A surface that mixes charged side chains with exposed hydrophobic ones sets a binder two tasks. It must replace the water around the charged groups with polar partners, and it must cover the greasy patches closely. The site studied here, on a transcriptional repressor from a Saprospiraceae bacterium, posed both, with arginines and lysines scattered around tyrosine, leucine and isoleucine side chains.

The target had this sequence: MSTSTNILKKHSLRITPFRLDVIDIFIKAGHAMSSAELEVMLEKPDRITLYRTLKSFEDKGVIHRAIDGTLTQKYALCAPHCDEHHHHDEHVHFHCQLCENTFCLEGVYVPKVTLPTGFKINQTDMIVNGICEKCGNRP

The starting design, a 94-residue minibinder, had this one: SSKLREIIERLVDYLEEKYGSKVKHERMDILFEVIDEYTGSDPDDDEIDFDGLDDEDAFKKLLDKFLKKLEKKFGSDDVEEFKKYVESLMKEFQ

Structure prediction before any mutation:
């Protein structure tokens, strides 16, 4: 079975050609994708179907919203341990200032913070701006 | 089928034109939640069957529910311009 098929099965989602296409685009890109970028890659899909797919994937833990400090909403594949109730990818979202891509850097440590009494953490996001590997290696 | 789908597509177009990406997606989430609730659609199905949902009364109820959820989440002042657009759509179909 393909990686995209395994992802849908793991998250208890019905397997359809459209869902496989969307996941395959995320896998091939290797970075977060906006809905506009997905529309280009899918070559003018039914937008109602696309937006419903993104919502279903987020609700089931296939994708998450990548927080990168820009005004563009981007989505990224969750790590394999994510599910519909536990979007617990406390990881670095790296925004490249040259190509504008946003990467979810798994395995990079996110510092633990101590909050004043009475404050509760729901989610921690770490945003790093810089130059990605591809852009930094460009001659 | 075509009337409700057309209205949804016009709402999507409006949201894409009027709002930045993040604000747009927050409202899209609510829109498609309302559509799924209204149509009885399984969220696990790729497509929505709009056939048989083309009556004017059903359309108005969907839009009223959408606006009510927007006002509850974002407050009346935040959604006022969008509310005017939805009202113009409702008049177009009366």

All structures and binding outcomes described here came from a prediction model, not from measurement.

At the start, the binder's first helix lay against the target's Asp46, Arg47 and Ile48, and its second ran across the target's Tyr51. An acidic binder loop then reached the target's Arg14, Arg19 and Arg52. Each trial made one swap in the parent, meaning the best design up to that point. Swaps always refer to binder positions.

The first trial was H25F, in the second helix. The binder's His25 had hydrogen-bonded to the target's Ser35 and Tyr75 and rested against Tyr51, Gln73 and Tyr75. Predicted affinity was essentially unchanged, and the parent was kept. Phenylalanine retained contact with Tyr51 and Gln73 but could make neither hydrogen bond, so those bonds were perhaps worth little, or were offset by burying a greasier ring.

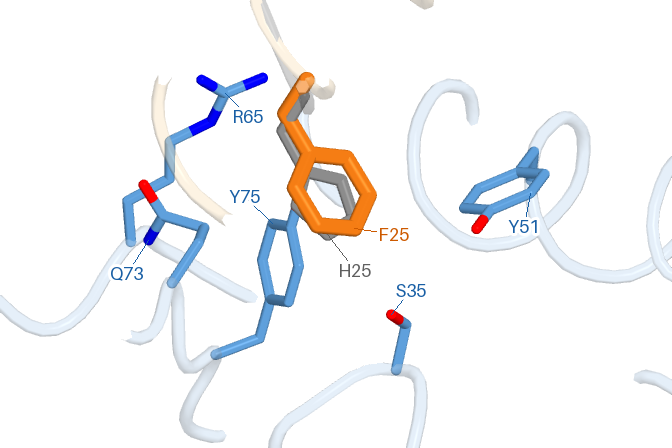
H25F is shown near the target's Ser35, Tyr51, Gln73 and Tyr75, with the old side chain gray, the new one orange and target residues blue. Only one of the repeated predictions is pictured each time, with dashes for its possible hydrogen bonds; some don't hold up in repeat predictions, and the text doesn't count them.

Next came D46P, in the acidic loop. The binder's Asp46 had formed a salt bridge with the target's Arg19 and a hydrogen bond with Thr16. Computed binding went down, and the swap was dropped. Proline touched the target's Thr49 and kept a backbone hydrogen bond to Arg52, but both side-chain bonds vanished, as did the backbone bond from the binder's Pro43 to the target's Ser56. The missing carboxylate probably mattered, although proline's rigid ring may also have disturbed the loop.

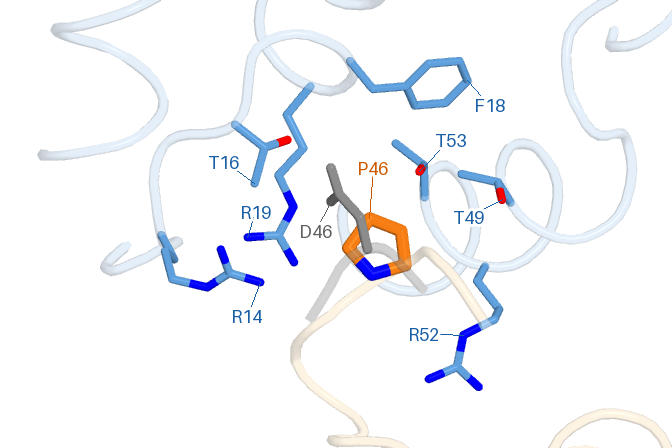
D46P is shown with the target's Thr16, Arg19, Thr49 and Arg52.

R5K altered the first helix, where the binder's Arg5 had paired with the target's Asp46 and leaned on its Ile48. The model found the variant about as likely to bind as the parent, which stayed. Lysine preserved the salt bridge without touching Ile48, suggesting that either positive side chain could serve.

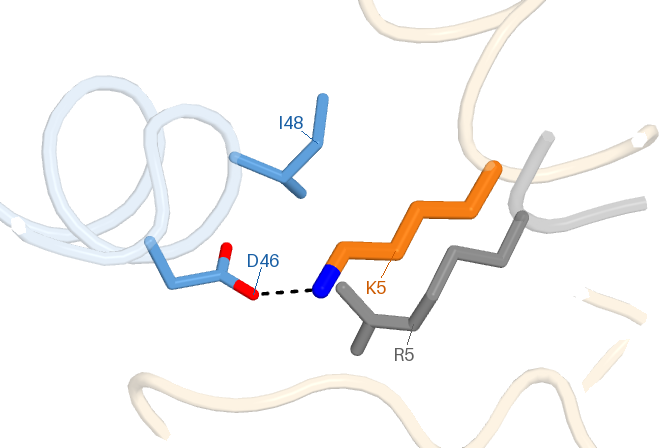
R5K is shown beside the target's Asp46 and Ile48.

In the fourth trial, E26D shortened a second-helix side chain that had made no lasting contact with the target. Predicted affinity increased, and this design became the parent. The binder's Asp26 now formed a salt bridge with the target's Arg65. Since the charge was the same, the likely explanation was geometry: with one methylene fewer, the carboxylate had less freedom to wander and sat where the arginine could meet it.

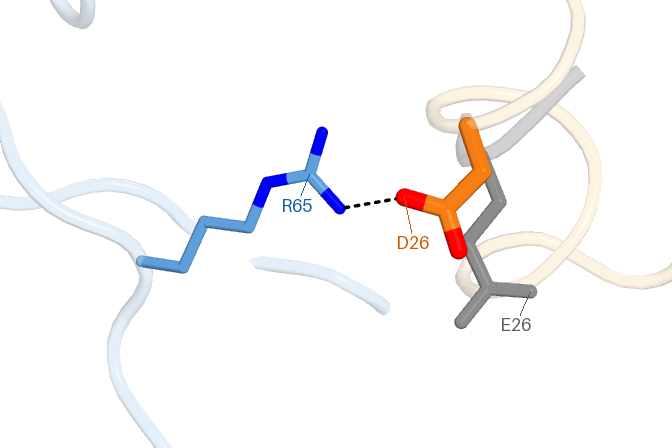
E26D is shown with the target's Arg65.

M90I followed, in the fourth helix, where the binder's Met90 had no regular partner on the target. Computed binding held level, and the swap was not adopted. Isoleucine found no partner either, as might be expected so far from the interface.

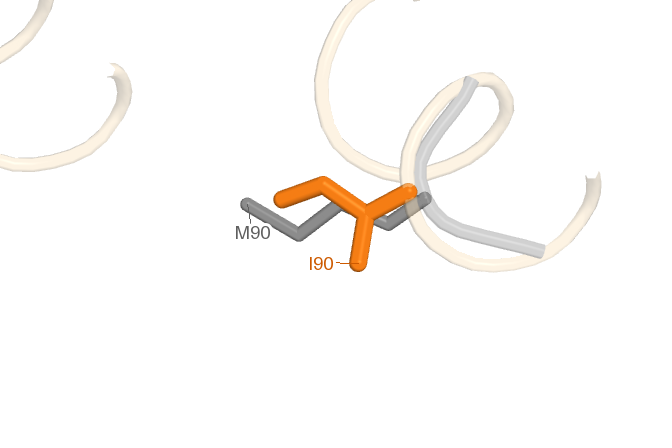
M90I is shown with no target residue close enough to be drawn.

The sixth trial, I8N, replaced the binder's Ile8, which had nestled against the target's Ile48. The result was expected to be a weaker binder and was set aside. Asparagine only grazed Ile48, and the binder's Glu16 lost its bonds to the target's Arg47 and Tyr51. New contacts elsewhere did not compensate. Because Glu16 had lost the same bonds in R5K without penalty, the likelier cause was trading a hydrophobic contact for an amide that prefers water.

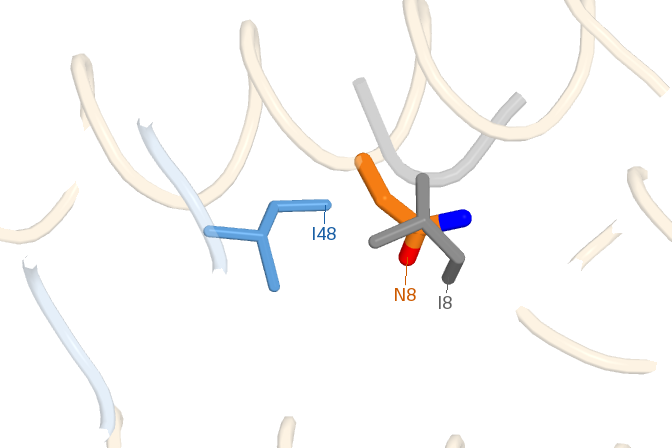
I8N is shown next to the target's Ile48.

D29F returned to the second helix. The binder's Asp29 had touched the target's Lys55 and formed a salt bridge with Arg65, while lying near the similarly charged Glu58. By the model, the variant was more likely to bind, and it took over as the parent. Phenylalanine settled against the target's Tyr51, Leu54 and Lys55, whose long side chain is hydrocarbon up to its charged tip. Covering this patch and removing the repulsion apparently outweighed the lost salt bridge, perhaps because the binder's Asp26 already offered Arg65 a partner.

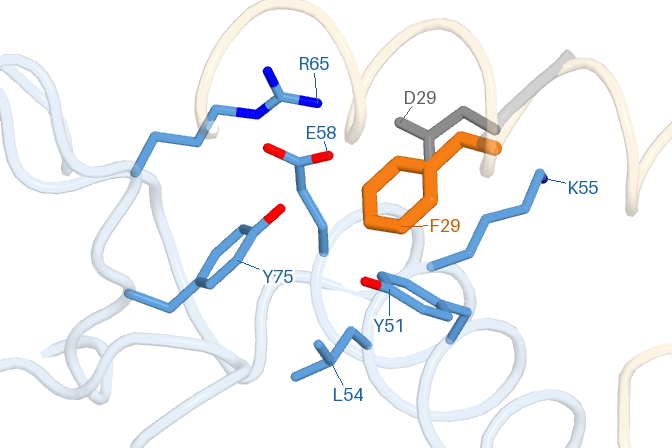
D29F is shown among the target's Tyr51, Leu54, Lys55, Glu58 and Arg65.

Another acidic residue was changed in E9Y. The binder's Glu9, in the first helix, had sat close to the negative charge of the target's Asp46. Predicted affinity stayed about the same, so the parent remained. Tyrosine hydrogen-bonded to that aspartate and touched the target's Ile48. These contacts looked favorable and did not explain the lack of a gain.

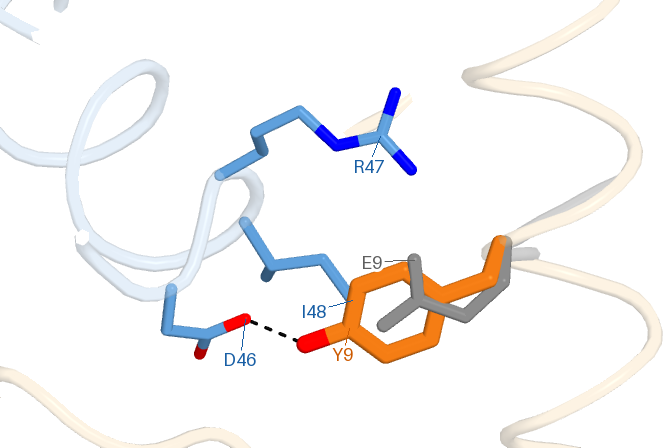
E9Y is shown with the target's Asp46, Arg47 and Ile48.

V12I added a methylene group one helical turn along, where the binder's Val12 only brushed the target's Arg47 and Tyr51 in this parent. The variant was expected to bind about equally well and was not kept. Isoleucine made firmer contact with Arg47, but the extra buried surface was presumably too small to matter.

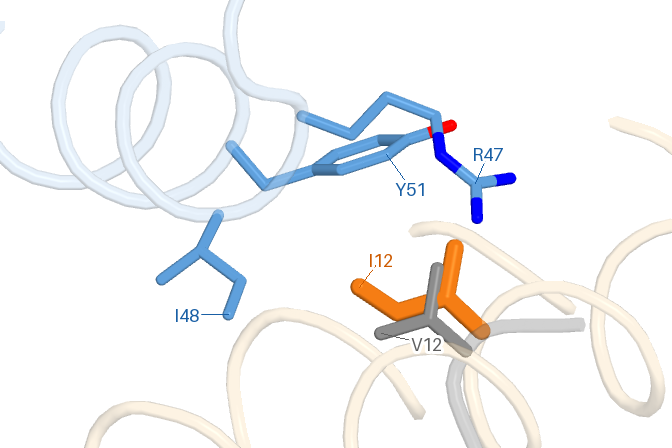
V12I is shown near the target's Arg47, Ile48 and Tyr51.

The tenth trial was F29S, which removed the binder ring lying on the target's Tyr51, Leu54 and Lys55. Predicted affinity decreased, and Phe29 was retained. Serine scarcely reached Lys55, and the binder's neighboring His25 lost its contacts with the target's Ser35 and Tyr51. Serine lacks a negative charge just as phenylalanine does, so this comparison suggested that the ring's packing had value beyond any relief of repulsion.

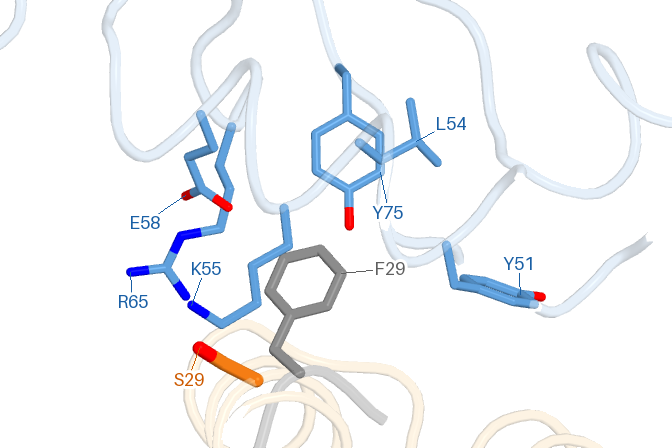
F29S is shown with the target's Tyr51, Leu54 and Lys55.

M90I was then tried on the current parent, in which the binder's Met90 still lay away from the target. No real change in computed binding followed, and methionine stayed. Isoleucine again made no persistent contact across the interface.

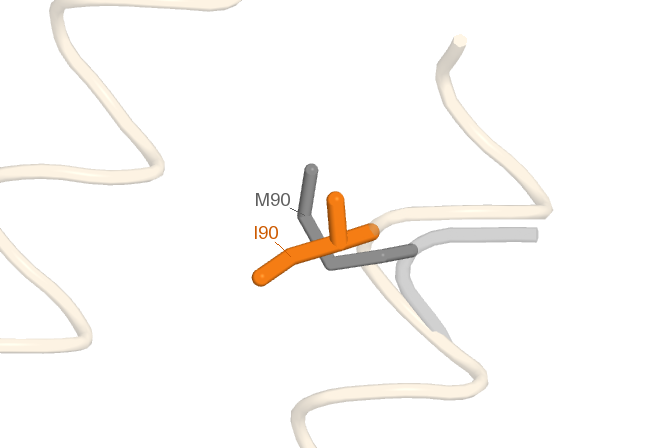
M90I is shown again, without any target residue in drawing range.

E9R reversed the charge of the binder's Glu9, which had faced the target's Asp46. The model rated the variant no more or less likely to bind, leaving the parent in place. Arginine formed a salt bridge with the aspartate, while the binder's Glu16 lost its own with the target's Arg47. With glutamate, tyrosine and arginine all faring alike, position 9 was probably exposed enough for water to blunt its interactions.

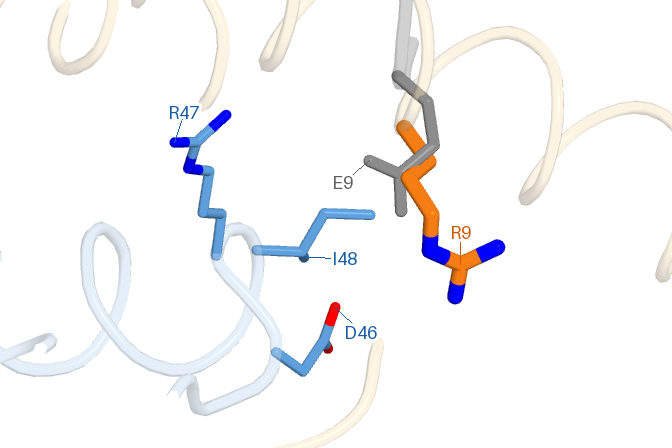
E9R is shown beside the target's Asp46, Arg47 and Ile48.

F29Y added a hydroxyl to the binder's Phe29, the ring resting on the target's Tyr51, Leu54 and Lys55. Computed binding went down, and the swap was discarded. Tyrosine kept Leu54 and Lys55 and gained a hydrogen bond to the target's Tyr75, but lost Tyr51. Accommodating the hydroxyl may have shifted the ring and cost more in lost hydration than the new bond repaid.

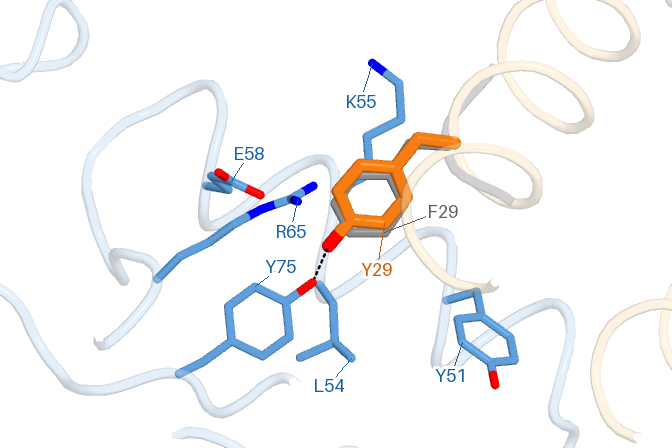
F29Y is shown among the target's Tyr51, Leu54, Lys55 and Tyr75.

In the fourteenth trial, H25M replaced the binder histidine that hydrogen-bonded to the target's Ser35 and Tyr75 and touched Tyr51 and Gln73. This design was expected to be a stronger binder and became the parent. Methionine fitted against Ser35, Tyr51, Gln73 and Tyr75 without those hydrogen bonds. Nearby, the binder's Lys24 bonded to the target's Ser35, its Glu33 met Lys55, and its Val12 regained Tyr51. A flexible, nonpolar chain plausibly filled this space better than a rigid ring and let its neighbors settle.

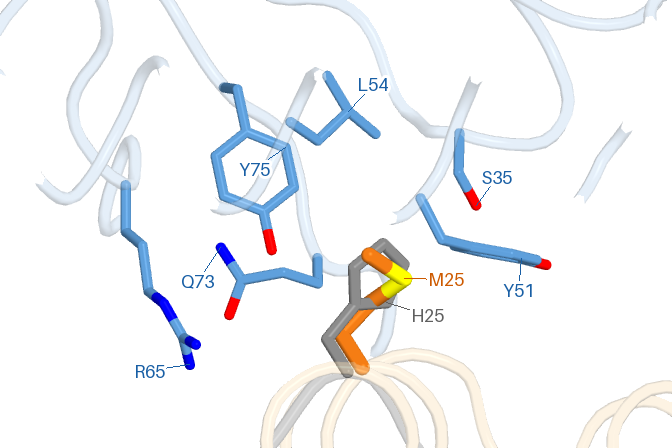
H25M is shown with the target's Ser35, Tyr51, Gln73 and Tyr75.

M25F put a ring in place of the binder's Met25, which lay among the target's Ser35, Tyr51, Gln73 and Tyr75. Predicted affinity decreased, so methionine was kept. Phenylalanine touched the same residues, but the binder's Glu33 lost contact with the target's Lys55. Phenylalanine had earlier only matched histidine, and together these trials pointed to shape and flexibility rather than hydrophobicity alone.

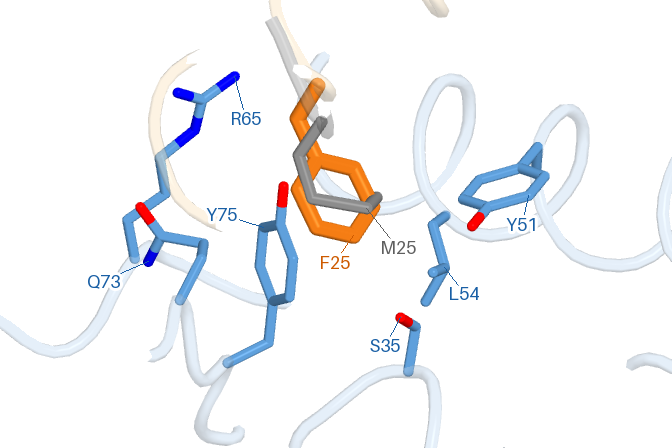
M25F is shown amid the target's Ser35, Tyr51, Gln73 and Tyr75.

V12I was revisited now that the binder's Val12 rested against the target's Arg47 and Tyr51. Computed binding was much as before, and the parent stood. Isoleucine kept Arg47 but not Tyr51, and the binder's Glu9 came near both Arg47 and the target's Asp46. The small gains and losses may have canceled.

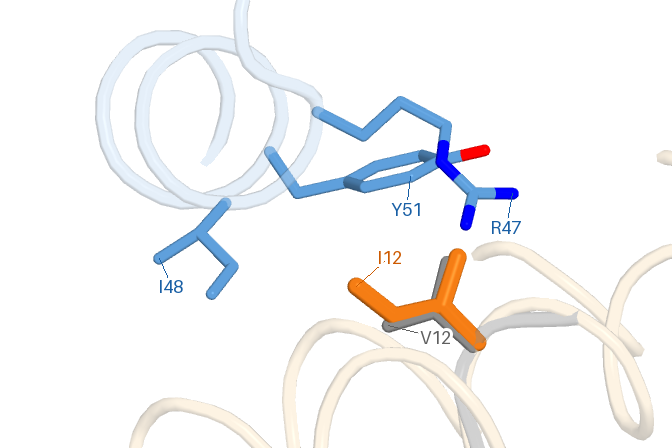
V12I is shown once more with the target's Arg47, Ile48 and Tyr51.

D45N removed a charge from the loop, where the binder's Asp45 had made a salt bridge with the target's Arg14 and a backbone hydrogen bond to Arg52. The variant was about as likely to bind, by the model, and was not carried forward. Asparagine hydrogen-bonded to Arg14 and preserved the backbone bond, so a neutral polar group seemed sufficient in this already acidic loop.

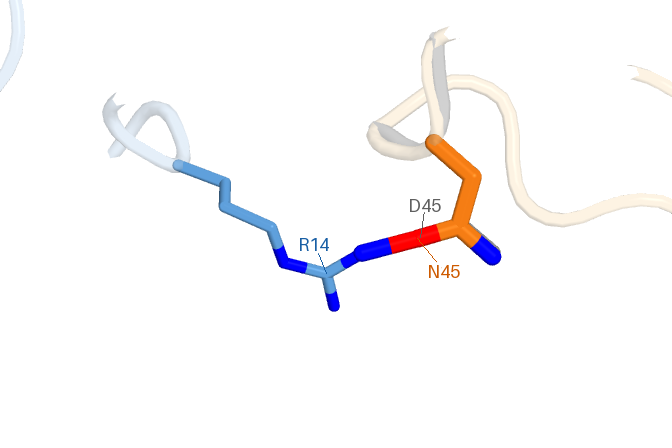
D45N is shown next to the target's Arg14.

The best design overall combined E26D, D29F and H25M, all in the second helix. It was predicted to bind far better than the starting design, and the model was confident of its interface.

Its sequence was: SSKLREIIERLVDYLEEKYGSKVKMDRMFILFEVIDEYTGSDPDDDEIDFDGLDDEDAFKKLLDKFLKKLEKKFGSDDVEEFKKYVESLMKEFQ

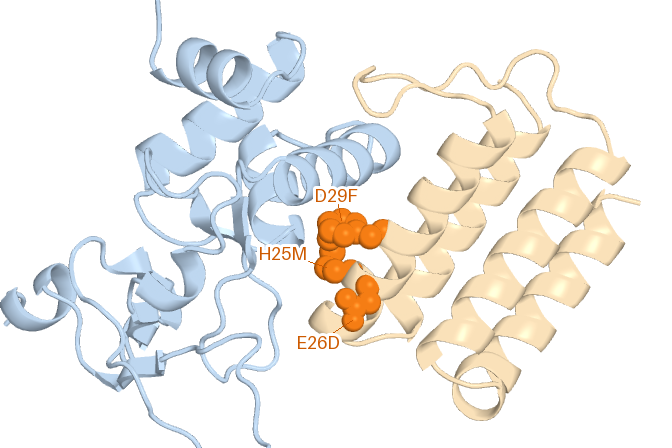
The final complex is shown with the target pale blue, the binder pale orange and the side chains that differ from the start as orange spheres.

For this target, the predictions favored close nonpolar packing by the second helix, bordered by well-placed charges. They preferred flexible methionine at binder position 25, against the target's Tyr51 and Tyr75, and phenylalanine at 29, which finally lay on Leu54, Lys55 and Tyr75. They also favored a short acid at 26 for the target's Arg65, hydrophobic isoleucine at 8 for its Ile48, and aspartate at 46 for its Thr16 and Arg19. The binder's Met28 and Phe32 covered the target's Tyr51 too, while its Asp36 and loop backbone held Arg52, though no swap tested Met28, Phe32 or Asp36.

Binder positions 5, 9, 12, 45 and 90 tolerated the swaps tried without a predicted gain. The choices to avoid, by the model, were asparagine at 8, proline at 46, histidine or phenylalanine at 25, and aspartate, serine or tyrosine at 29. Around the target's tyrosines, the predictions favored a nonpolar side chain of suitable shape over an extra hydrogen bond.